# Antibody Fv variants against a PH domain-containing protein from Micromonosporaceae

Target sequence: MVDGGFSTRGGVAYVDPGLRSWGQGSQPYRSATWPFARLRVGASGITVSSLFGDFRVTRTNLVSISRIGRIPVLADGVKFVRNDHDEAVIFWAFRAGTVVDELRRRAWTVEGSP

Starting Fv: VH: QVQLQESGPGLVKPSETLSLTCTVSGFSAPNYEDHWVRQAPGKGLEWLGVIYSGGGTLYNTPFTSRLTISVDTSKNQFSLKLSSVTAADTAVYYCAREENEGIDHWGQGTLVTVSS VL: EIVLTQSPDFQSVTPKEKVTITCRASQSIRSHLHWYQQKPDQSPKLLIKHASTLHSGIPSRFSGSGSGTDFTLTINSLEAEDAATYYCQQSLLLPDTFGQGTKLEIK

Modelled complex:
């Protein structure tokens, strides 16, 4: 059985890499709601796609993947920080627990408790 | 290994509702998007709409008032209903599944003719 | 809505020739462009995804290139079985859209 990857729709926000809480007085540089972003997890890495661009995370450029769990409008968000980009991306989906599970199943470390 | 098969009436009278079912069999990834695409005789492909994992839908603009896409997970089926049909709705209707950006599984297509 | 315009609409081709089909998007879709082959009386079949990635099971004579607004499908050394209509499709901005198609026939 060959693992073909994982893909799901969601929302996206481009934010300061140091952001700890999304939506608490912070403003993203740009954002789009569900279903206008897509997360793809494949053999070569993770991509969050939208009209704003393709935010690609690899095993070599990753700084951190962390949960952003206290967003009142959205149940779960996942923040991706890269070492070669000035911005980070928060991706969120209605089934974000599935996103974290798929990342961990593919040996990506996701920081923070659910 | 995913297989899709359209079923439903091949002839529908004008002003009535076109109703089709797509039966899905075989092994599929846990997240997917199910599409309906049609092709009028001698014409190109026209995207109608999609139903996402979790049940959300989005329809192409000309069809927002007439199209309903739904899913019955207990039967591994998803369905299309197109109301108030005219001869312009005569086409081959394809159901299709997208598992990883790019529509990678297509049904065989079923011709629906709208005629009195 | 993103309009995809293919060129040419129709092309009569000779086996073993290199064939090039183009697709132009009305605005940038970066690399979110896919190619499908549809043989007469058959369903579409995915050939190329993300502009240049060959789909599983597709012969290596097919290749794709481009990004932004201009995309190309190339068949290197055409075979008789490649007579079909080819469609591009974008998946960046909903609703998804298809090009009008390019029909290839064998001379």
């Amino acid at each position: 059985m060959v693992d073909g990857g994982f893909s799901t729709r969601g929302g996206v926000a481009y934010v300061d890499p140091g952001l700890r809480s999304w939506g608490q007085g912070s403003q993203p540089y740009r954002s789009a709601t569900w279903p206008f972003a897509r997360l793809r997890v494949g053999a070569s890495g993770i991509t969050v796609s939208s009209l704003f661009g393709d935010f690609r995370v690899t095993r070599t450029n990753l700084v951190s993947i962390s949960r952003i769990g206290r967003i009142p409008v959205l149940a779960d968000g996942v923040k991706f920080v890269r070492n070669d980009h000035d911005e980070a991306v928060i991706f969120w989906a209605f089934r974000a627990g599935t996103v974290v599970d798929e990342l961990r199943r593919r040996a990506w470390t996701v920081e923070g408790s659910p | 290994q995913v297989q899709l098969q359209e079923s439903g009436p091949g002839l529908v009278k004008p002003s009535e509702t076109l109703s089709l079912t797509c039966t899905v069999s075989g092994f599929s990834a846990p997240n997917y998007e199910d599409h309906w695409v049609r092709q009028a005789p001698g014409k190109g492909l026209e995207w109608l709409g999609v139903i996402y994992s979790g049940g959300g839908t989005l329809y192409n603009t000309p069809f927002t008032s007439r199209l309903t896409i739904s899913v019955d997970t207990s039967k591994n089926q998803f369905s299309l209903k197109l109301s108030s049909v005219t001869a312009a709705d005569t086409a081959v209707y394809y159901c299709a599944r997208e598992e990883n950006e790019g529509i990678d599984h297509w049904g065989q297509g079923t011709l629906v003719t709208v005629s009195s | 809505e993103i309009v995809l315009t293919q060129s040419p609409d129709f092309q009569s081709v000779t086996p073993k020739e290199k064939v090039t089909i183009t697709c132009r998007a009305s605005q940038s879709i970066r690399s979110h462009l896919h190619w499908y082959q549809q043989k007469p009386d058959q369903s579409p079949k995915l050939l190329i995804k993300h502009a240049s990635t060959l789909h599983s099971g597709i012969p290596s004579r097919f290749s794709g290139s481009g990004s932004g607004t201009d995309f190309t499908l190339t068949i290197n050394s055409l075979e008789a079985e490649d007579a079909a209509t080819y469609y591009c499709q974008q998946s960046l901005l909903l609703p998804d859209t298809f090009g009008q198609g390019t029909k290839l026939e064998i001379k």

The modelled site lay on strands and loops of the target. Its basic residues Arg9, Arg38 and Arg40 faced heavy Glu33, Glu98 and Glu101, while heavy Tyr52 rested against target Arg9, Trp34 and Pro35. The light chain met the target from Ser50 to Asp54.

All structures and binding outcomes described here came from computational prediction and were not measured. Residues are numbered sequentially along each chain, and each design was compared with the best so far, the incumbent.

## Heavy Glu101Asp

Heavy Glu101Asp was predicted to impair binding. The original CDR-H3 glutamate formed salt bridges with target Arg38 and Arg40. Aspartate keeps the charge but may have been too short to reach them, although the variant could not be placed reliably.

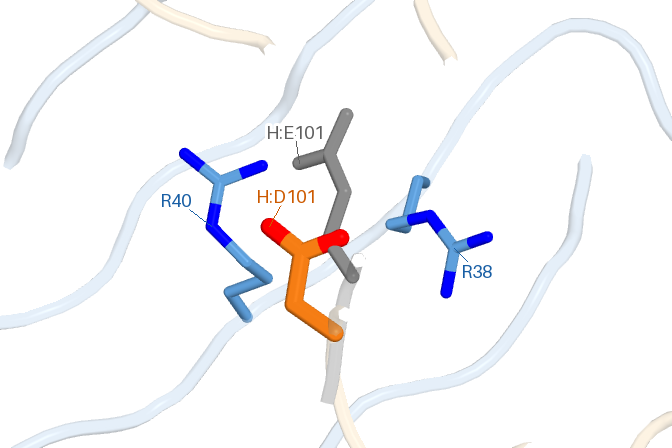
Heavy Glu101Asp, with the old side chain in gray, the new in orange, and target Arg38 and Arg40 in blue. Dashes in these pictures mark polar contacts in a single prediction; the discussion ignores those that don't recur across predictions.

## Light Arg30Gly

Light Arg30Gly was expected to reduce affinity sharply. In CDR-L1, the arginine had formed a salt bridge with target Asp54, packed against Gly53 and Asp54, and hydrogen-bonded to the Ser50 and Gly53 backbone. Glycine has no side chain to do this work, and no dependable pose emerged.

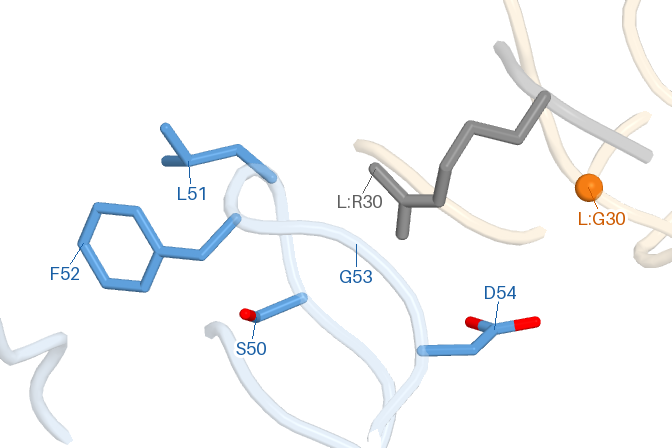
Light Arg30Gly beside target Ser50 through Asp54.

## Light Arg30Gln

The light Arg30Gln design was predicted to bind far more weakly, and its placement was uncertain. Glutamine can donate hydrogen bonds but is shorter and neutral, suggesting that polarity alone was insufficient opposite target Asp54.

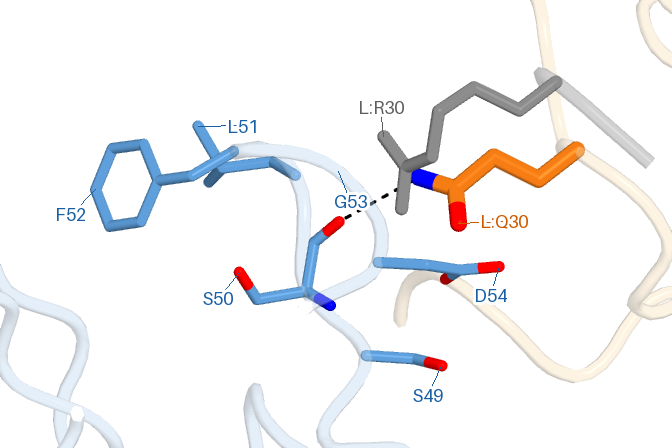
Light Arg30Gln beside target Ser49 through Asp54.

## Light Arg30Ser, His50Phe and Ser91Asn

Together, light Arg30Ser, His50Phe and Ser91Asn were computed to be unfavorable. Besides removing the arginine that paired with target Asp54, they replaced a CDR-L2 histidine lying against target Arg40 and a CDR-L3 serine that grazed target Arg9 and Arg38. The pose was unresolved, and the individual effects could not be separated.

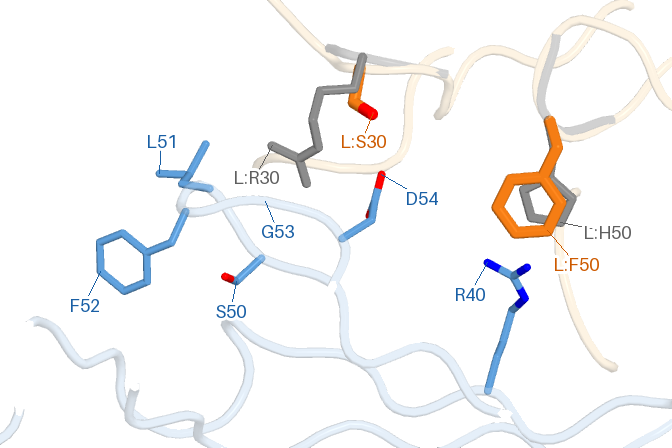
Light Arg30Ser and His50Phe laid onto the incumbent's pose, with target Arg40 and Ser50 through Asp54.

## Light Leu92His

Light Leu92His was predicted to impair binding severely. This CDR-L3 leucine had rested against target Leu51. The more polar histidine may have suited that hydrophobic neighbor poorly, but there was no trustworthy pose to confirm this.

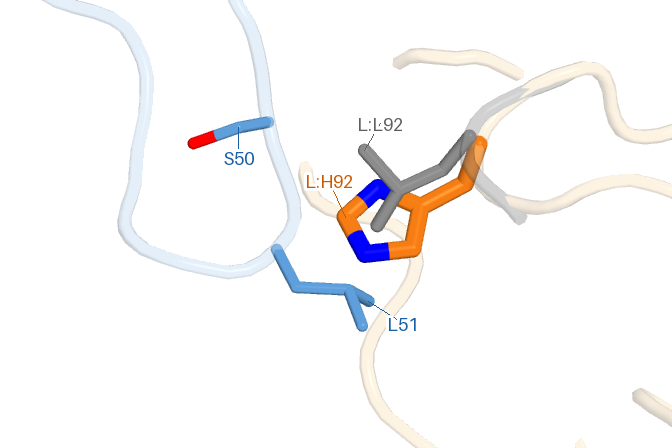
Light Leu92His laid onto the incumbent's pose, with target Ser50 and Leu51.

## Heavy Gly56Ser with light Arg30Lys and His55Gln

A design combining heavy Gly56Ser with light Arg30Lys and His55Gln was predicted to bind much worse and could not be positioned with confidence. Heavy Gly56 had only brushed target Trp34, and light His55 had no lasting contact. Lysine retains the charge but lacks arginine's branched hydrogen-bonding group, a plausible cause that this combination did not isolate.

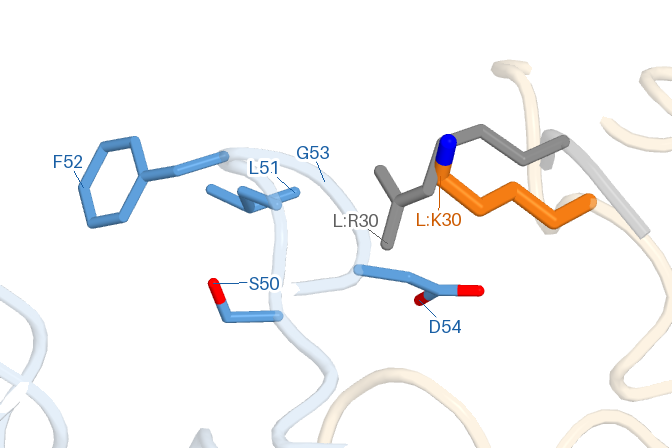
Light Arg30Lys beside target Ser50 through Asp54.

## Heavy Tyr52Phe

Heavy Tyr52Phe was expected to enhance affinity greatly, and this design became the incumbent. Both CDR-H2 rings packed against target Arg9, Trp34 and Pro35, so the contacts did not explain the gain. Possibly the tyrosine hydroxyl was crowded or costly to bury.

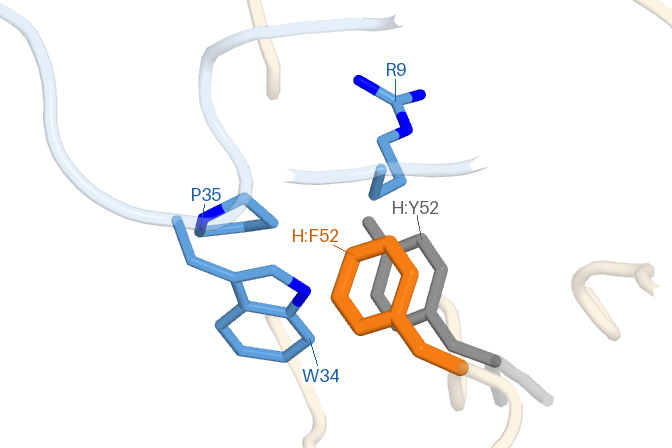
Heavy Tyr52Phe with target Arg9, Trp34 and Pro35.

## Heavy Asn100Tyr

Heavy Asn100Tyr was predicted to improve binding and was carried forward. The CDR-H3 asparagine had hydrogen-bonded to the backbone of target Gly4. Tyrosine instead lay across target Gly5, Phe6, Arg40 and Val41, with a backbone hydrogen bond to Arg40. This broader packing apparently outweighed heavy Glu101 losing its packing and salt bridge with target Arg38.

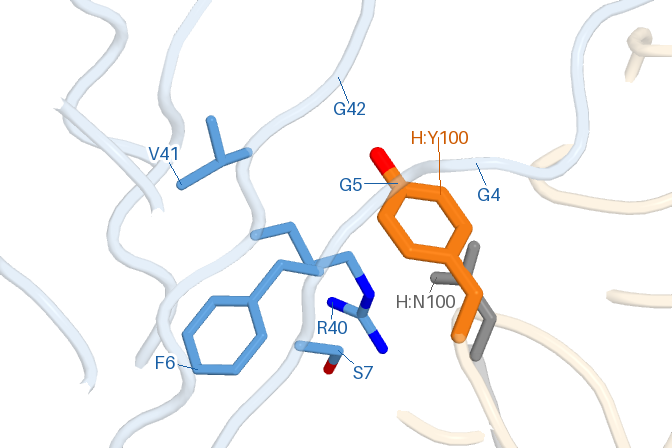
Heavy Asn100Tyr with target Gly4 through Ser7 and Arg40 through Gly42.

## Heavy Gly54Glu

Heavy Gly54Glu left predicted affinity about the same, and the incumbent stood. Where the CDR-H2 glycine had made no consistent contact, glutamate hydrogen-bonded to target Thr8 and packed against Trp34 and Phe94. The cost of stripping water from a carboxylate may have offset these additions.

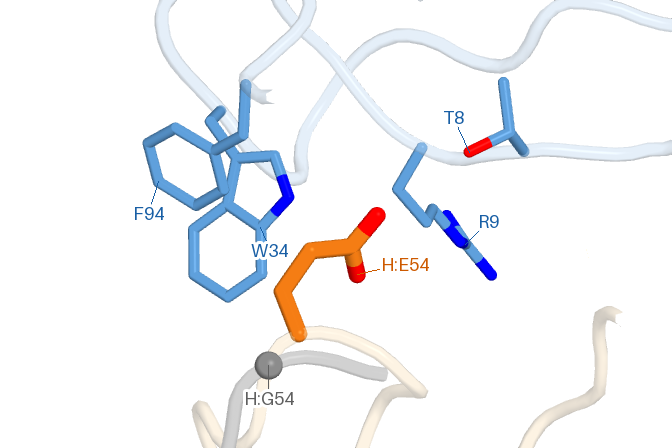
Heavy Gly54Glu with target Thr8, Arg9, Trp34 and Phe94.

## Heavy Phe52Trp with light Thr53Met and Leu94Met

Heavy Phe52Trp with light Thr53Met and Leu94Met was computed to be highly unfavorable. Tryptophan still met target Arg9, Trp34 and Pro35, while the methionines made little or no contact. Elsewhere, heavy Tyr100 gained a backbone hydrogen bond to target Arg38, but heavy Leu58 left target Phe36 and light Arg30 lost its hydrogen bond to target Gly53. The larger ring may have shifted the interface, though it was not tested alone.

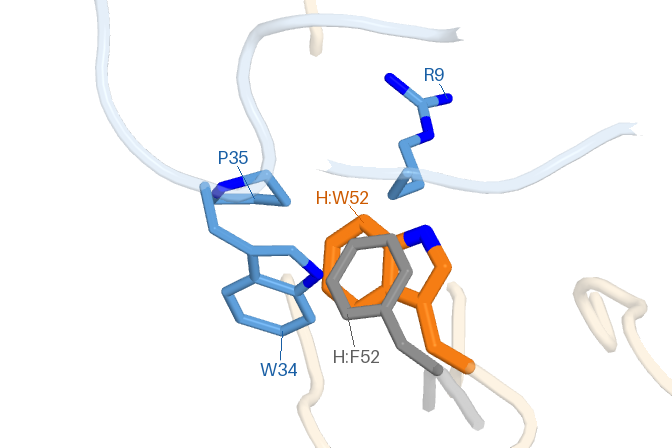
Heavy Phe52Trp with target Arg9, Trp34 and Pro35.

## Heavy Tyr100Leu with light Arg30Lys and His32Asn

Much weaker binding was predicted for heavy Tyr100Leu with light Arg30Lys and His32Asn, and no reliable pose was obtained. The mutations removed the ring covering target Phe6 and Val41 and altered the light-chain partners of target Asp54. Disruption of either region could have been responsible.

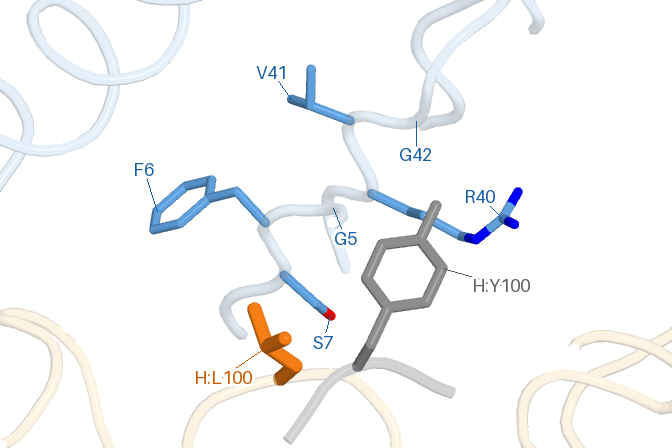
Heavy Tyr100Leu with target Gly5 through Ser7 and Arg40 through Gly42.

## Light Ser91Asp

Light Ser91Asp was computed to be roughly neutral and was not kept. The serine had made only glancing contact with target Arg40, whereas aspartate formed a salt bridge. That arginine already paired with heavy Glu101, so another acid may have added little.

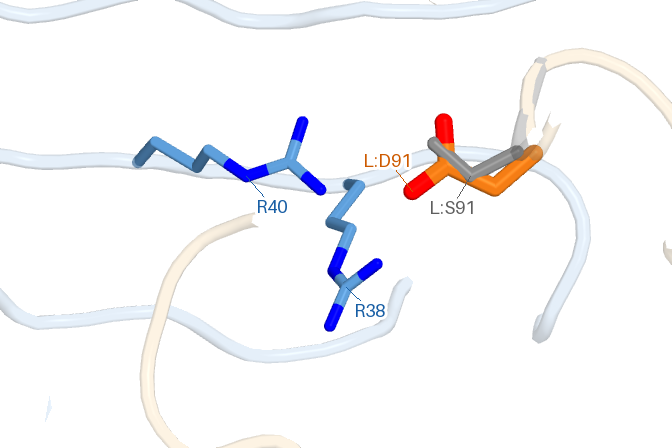
Light Ser91Asp with target Arg38 and Arg40.

## Heavy Leu58Tyr

The heavy Leu58Tyr design was predicted to bind about as well as the incumbent, which remained. Leucine and tyrosine at this CDR-H2 position both lay against target Phe36, so the ring brought no new partner.

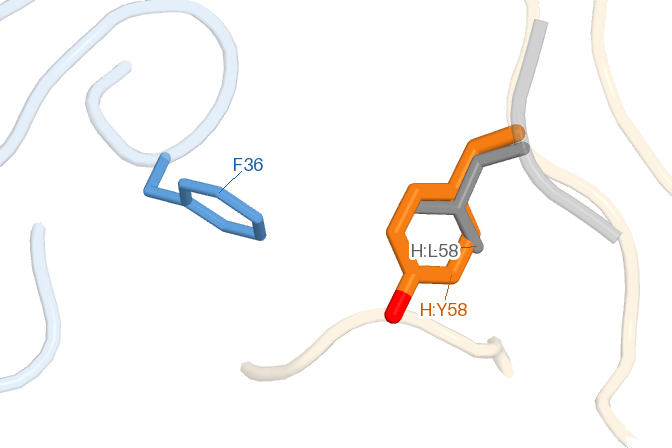
Heavy Leu58Tyr beside target Phe36.

## Heavy Leu58Ile

Heavy Leu58Ile was expected to leave affinity essentially unchanged and was set aside. Packing moved from target Phe36 to Pro35, apparently exchanging one hydrophobic contact for a comparable one.

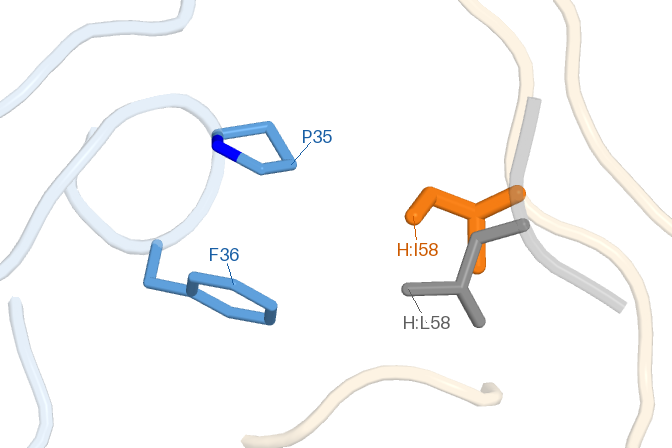
Heavy Leu58Ile beside target Pro35 and Phe36.

## Heavy Pro30Phe, Phe52Trp and Leu58Asn

Combining heavy Pro30Phe, Phe52Trp and Leu58Asn was predicted to impair binding greatly. Heavy position 30 stayed peripheral and tryptophan kept the old ring's partners, but asparagine lost target Phe36. Light Leu92 also parted from target Leu51, and light Arg30 again lost its hydrogen bond to target Gly53. The recurrence suggested that tryptophan was too bulky, without proving it.

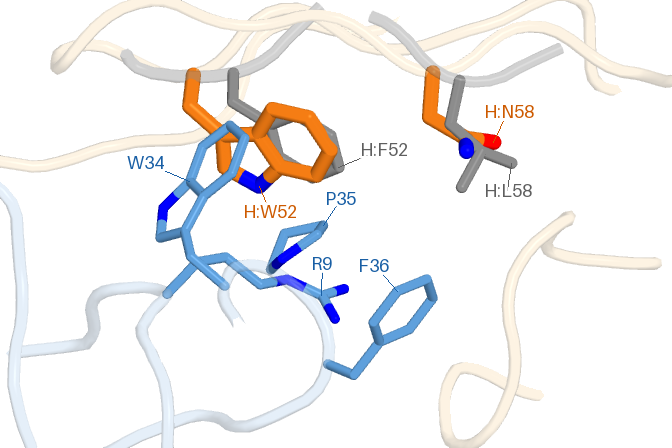
Heavy Phe52Trp and Leu58Asn with target Arg9, Trp34, Pro35 and Phe36.

## Light Ser56Ile

Light Ser56Ile made no appreciable difference to predicted binding and was not retained. Neither residue at this CDR-L2 position engaged the target consistently.

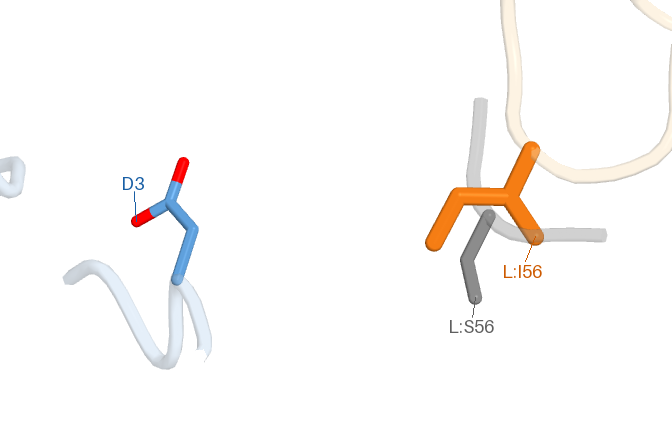
Light Ser56Ile with target Asp3.

## Heavy Gly54Glu and Leu58Tyr with light Asp96Tyr

The design combining heavy Gly54Glu and Leu58Tyr with light Asp96Tyr was predicted to bind more tightly and became the incumbent. Heavy Glu54 hydrogen-bonded to target Thr8 and packed against Phe94, while heavy Tyr58 kept the contact with target Phe36. In CDR-L3, light Tyr96 hydrogen-bonded to target Arg9 and Arg38, where aspartate had made no stable contact.

Heavy Glu101 regained its packing and salt bridge with target Arg38, and heavy Tyr100 exchanged its backbone hydrogen bond to target Arg40 for one to Arg38. Light Leu92 lost its packing against target Leu51. Because each heavy mutation had been neutral alone, light Asp96Tyr was a plausible contributor, but the gain may have required the combination.

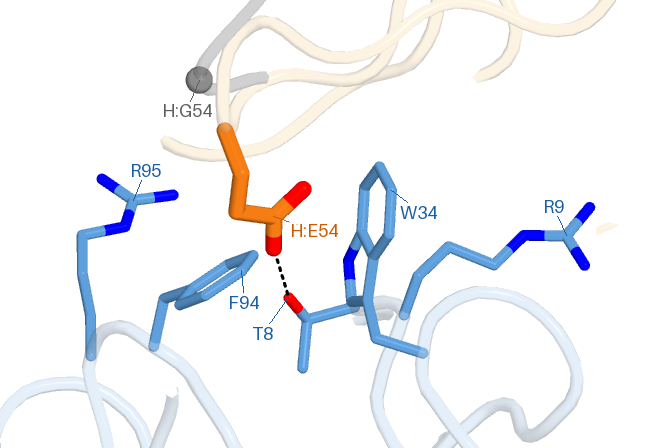
Heavy Gly54Glu with target Thr8, Arg9, Trp34, Phe94 and Arg95.

## Final design and preferences of the site

The best design carried heavy Tyr52Phe, Gly54Glu, Leu58Tyr and Asn100Tyr with light Asp96Tyr. It was predicted to bind far better than the starting Fv, with a confidently modelled interface.

Final Fv: VH: QVQLQESGPGLVKPSETLSLTCTVSGFSAPNYEDHWVRQAPGKGLEWLGVIFSEGGTYYNTPFTSRLTISVDTSKNQFSLKLSSVTAADTAVYYCAREEYEGIDHWGQGTLVTVSS VL: EIVLTQSPDFQSVTPKEKVTITCRASQSIRSHLHWYQQKPDQSPKLLIKHASTLHSGIPSRFSGSGSGTDFTLTINSLEAEDAATYYCQQSLLLPYTFGQGTKLEIK

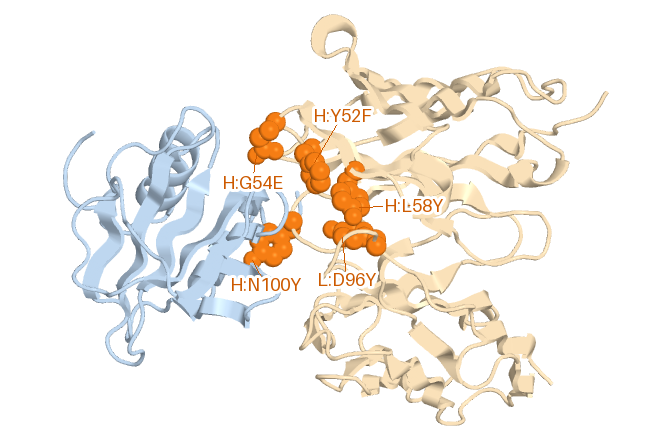
The final complex, with the target in pale blue, the binder in pale orange, and side chains that differ from the start as orange spheres.

The predictions favored acidic side chains at heavy 33, 98 and 101 opposite target Arg9, Arg38 and Arg40, with glutamate preferred over aspartate at heavy 101. They also favored particular aromatic residues: phenylalanine at heavy 52 against target Trp34 and Pro35, and tyrosine at heavy 100 across target Phe6 and Val41. Heavy 58 accepted leucine, isoleucine or tyrosine.

On the light chain, the predictions favored Arg30, which engaged target Asp54 alongside light His32. Leucine was preferred to histidine at light 92, although its packing did not persist in the final design. Light Tyr96 and heavy Glu54 were favored as part of a combination with heavy Tyr58.

The predictions argued against replacing light Arg30 and, less conclusively, against tryptophan at heavy 52. An added salt bridge or hydrogen bond, as at light 91 or heavy 54 alone, was not sufficient to raise predicted affinity.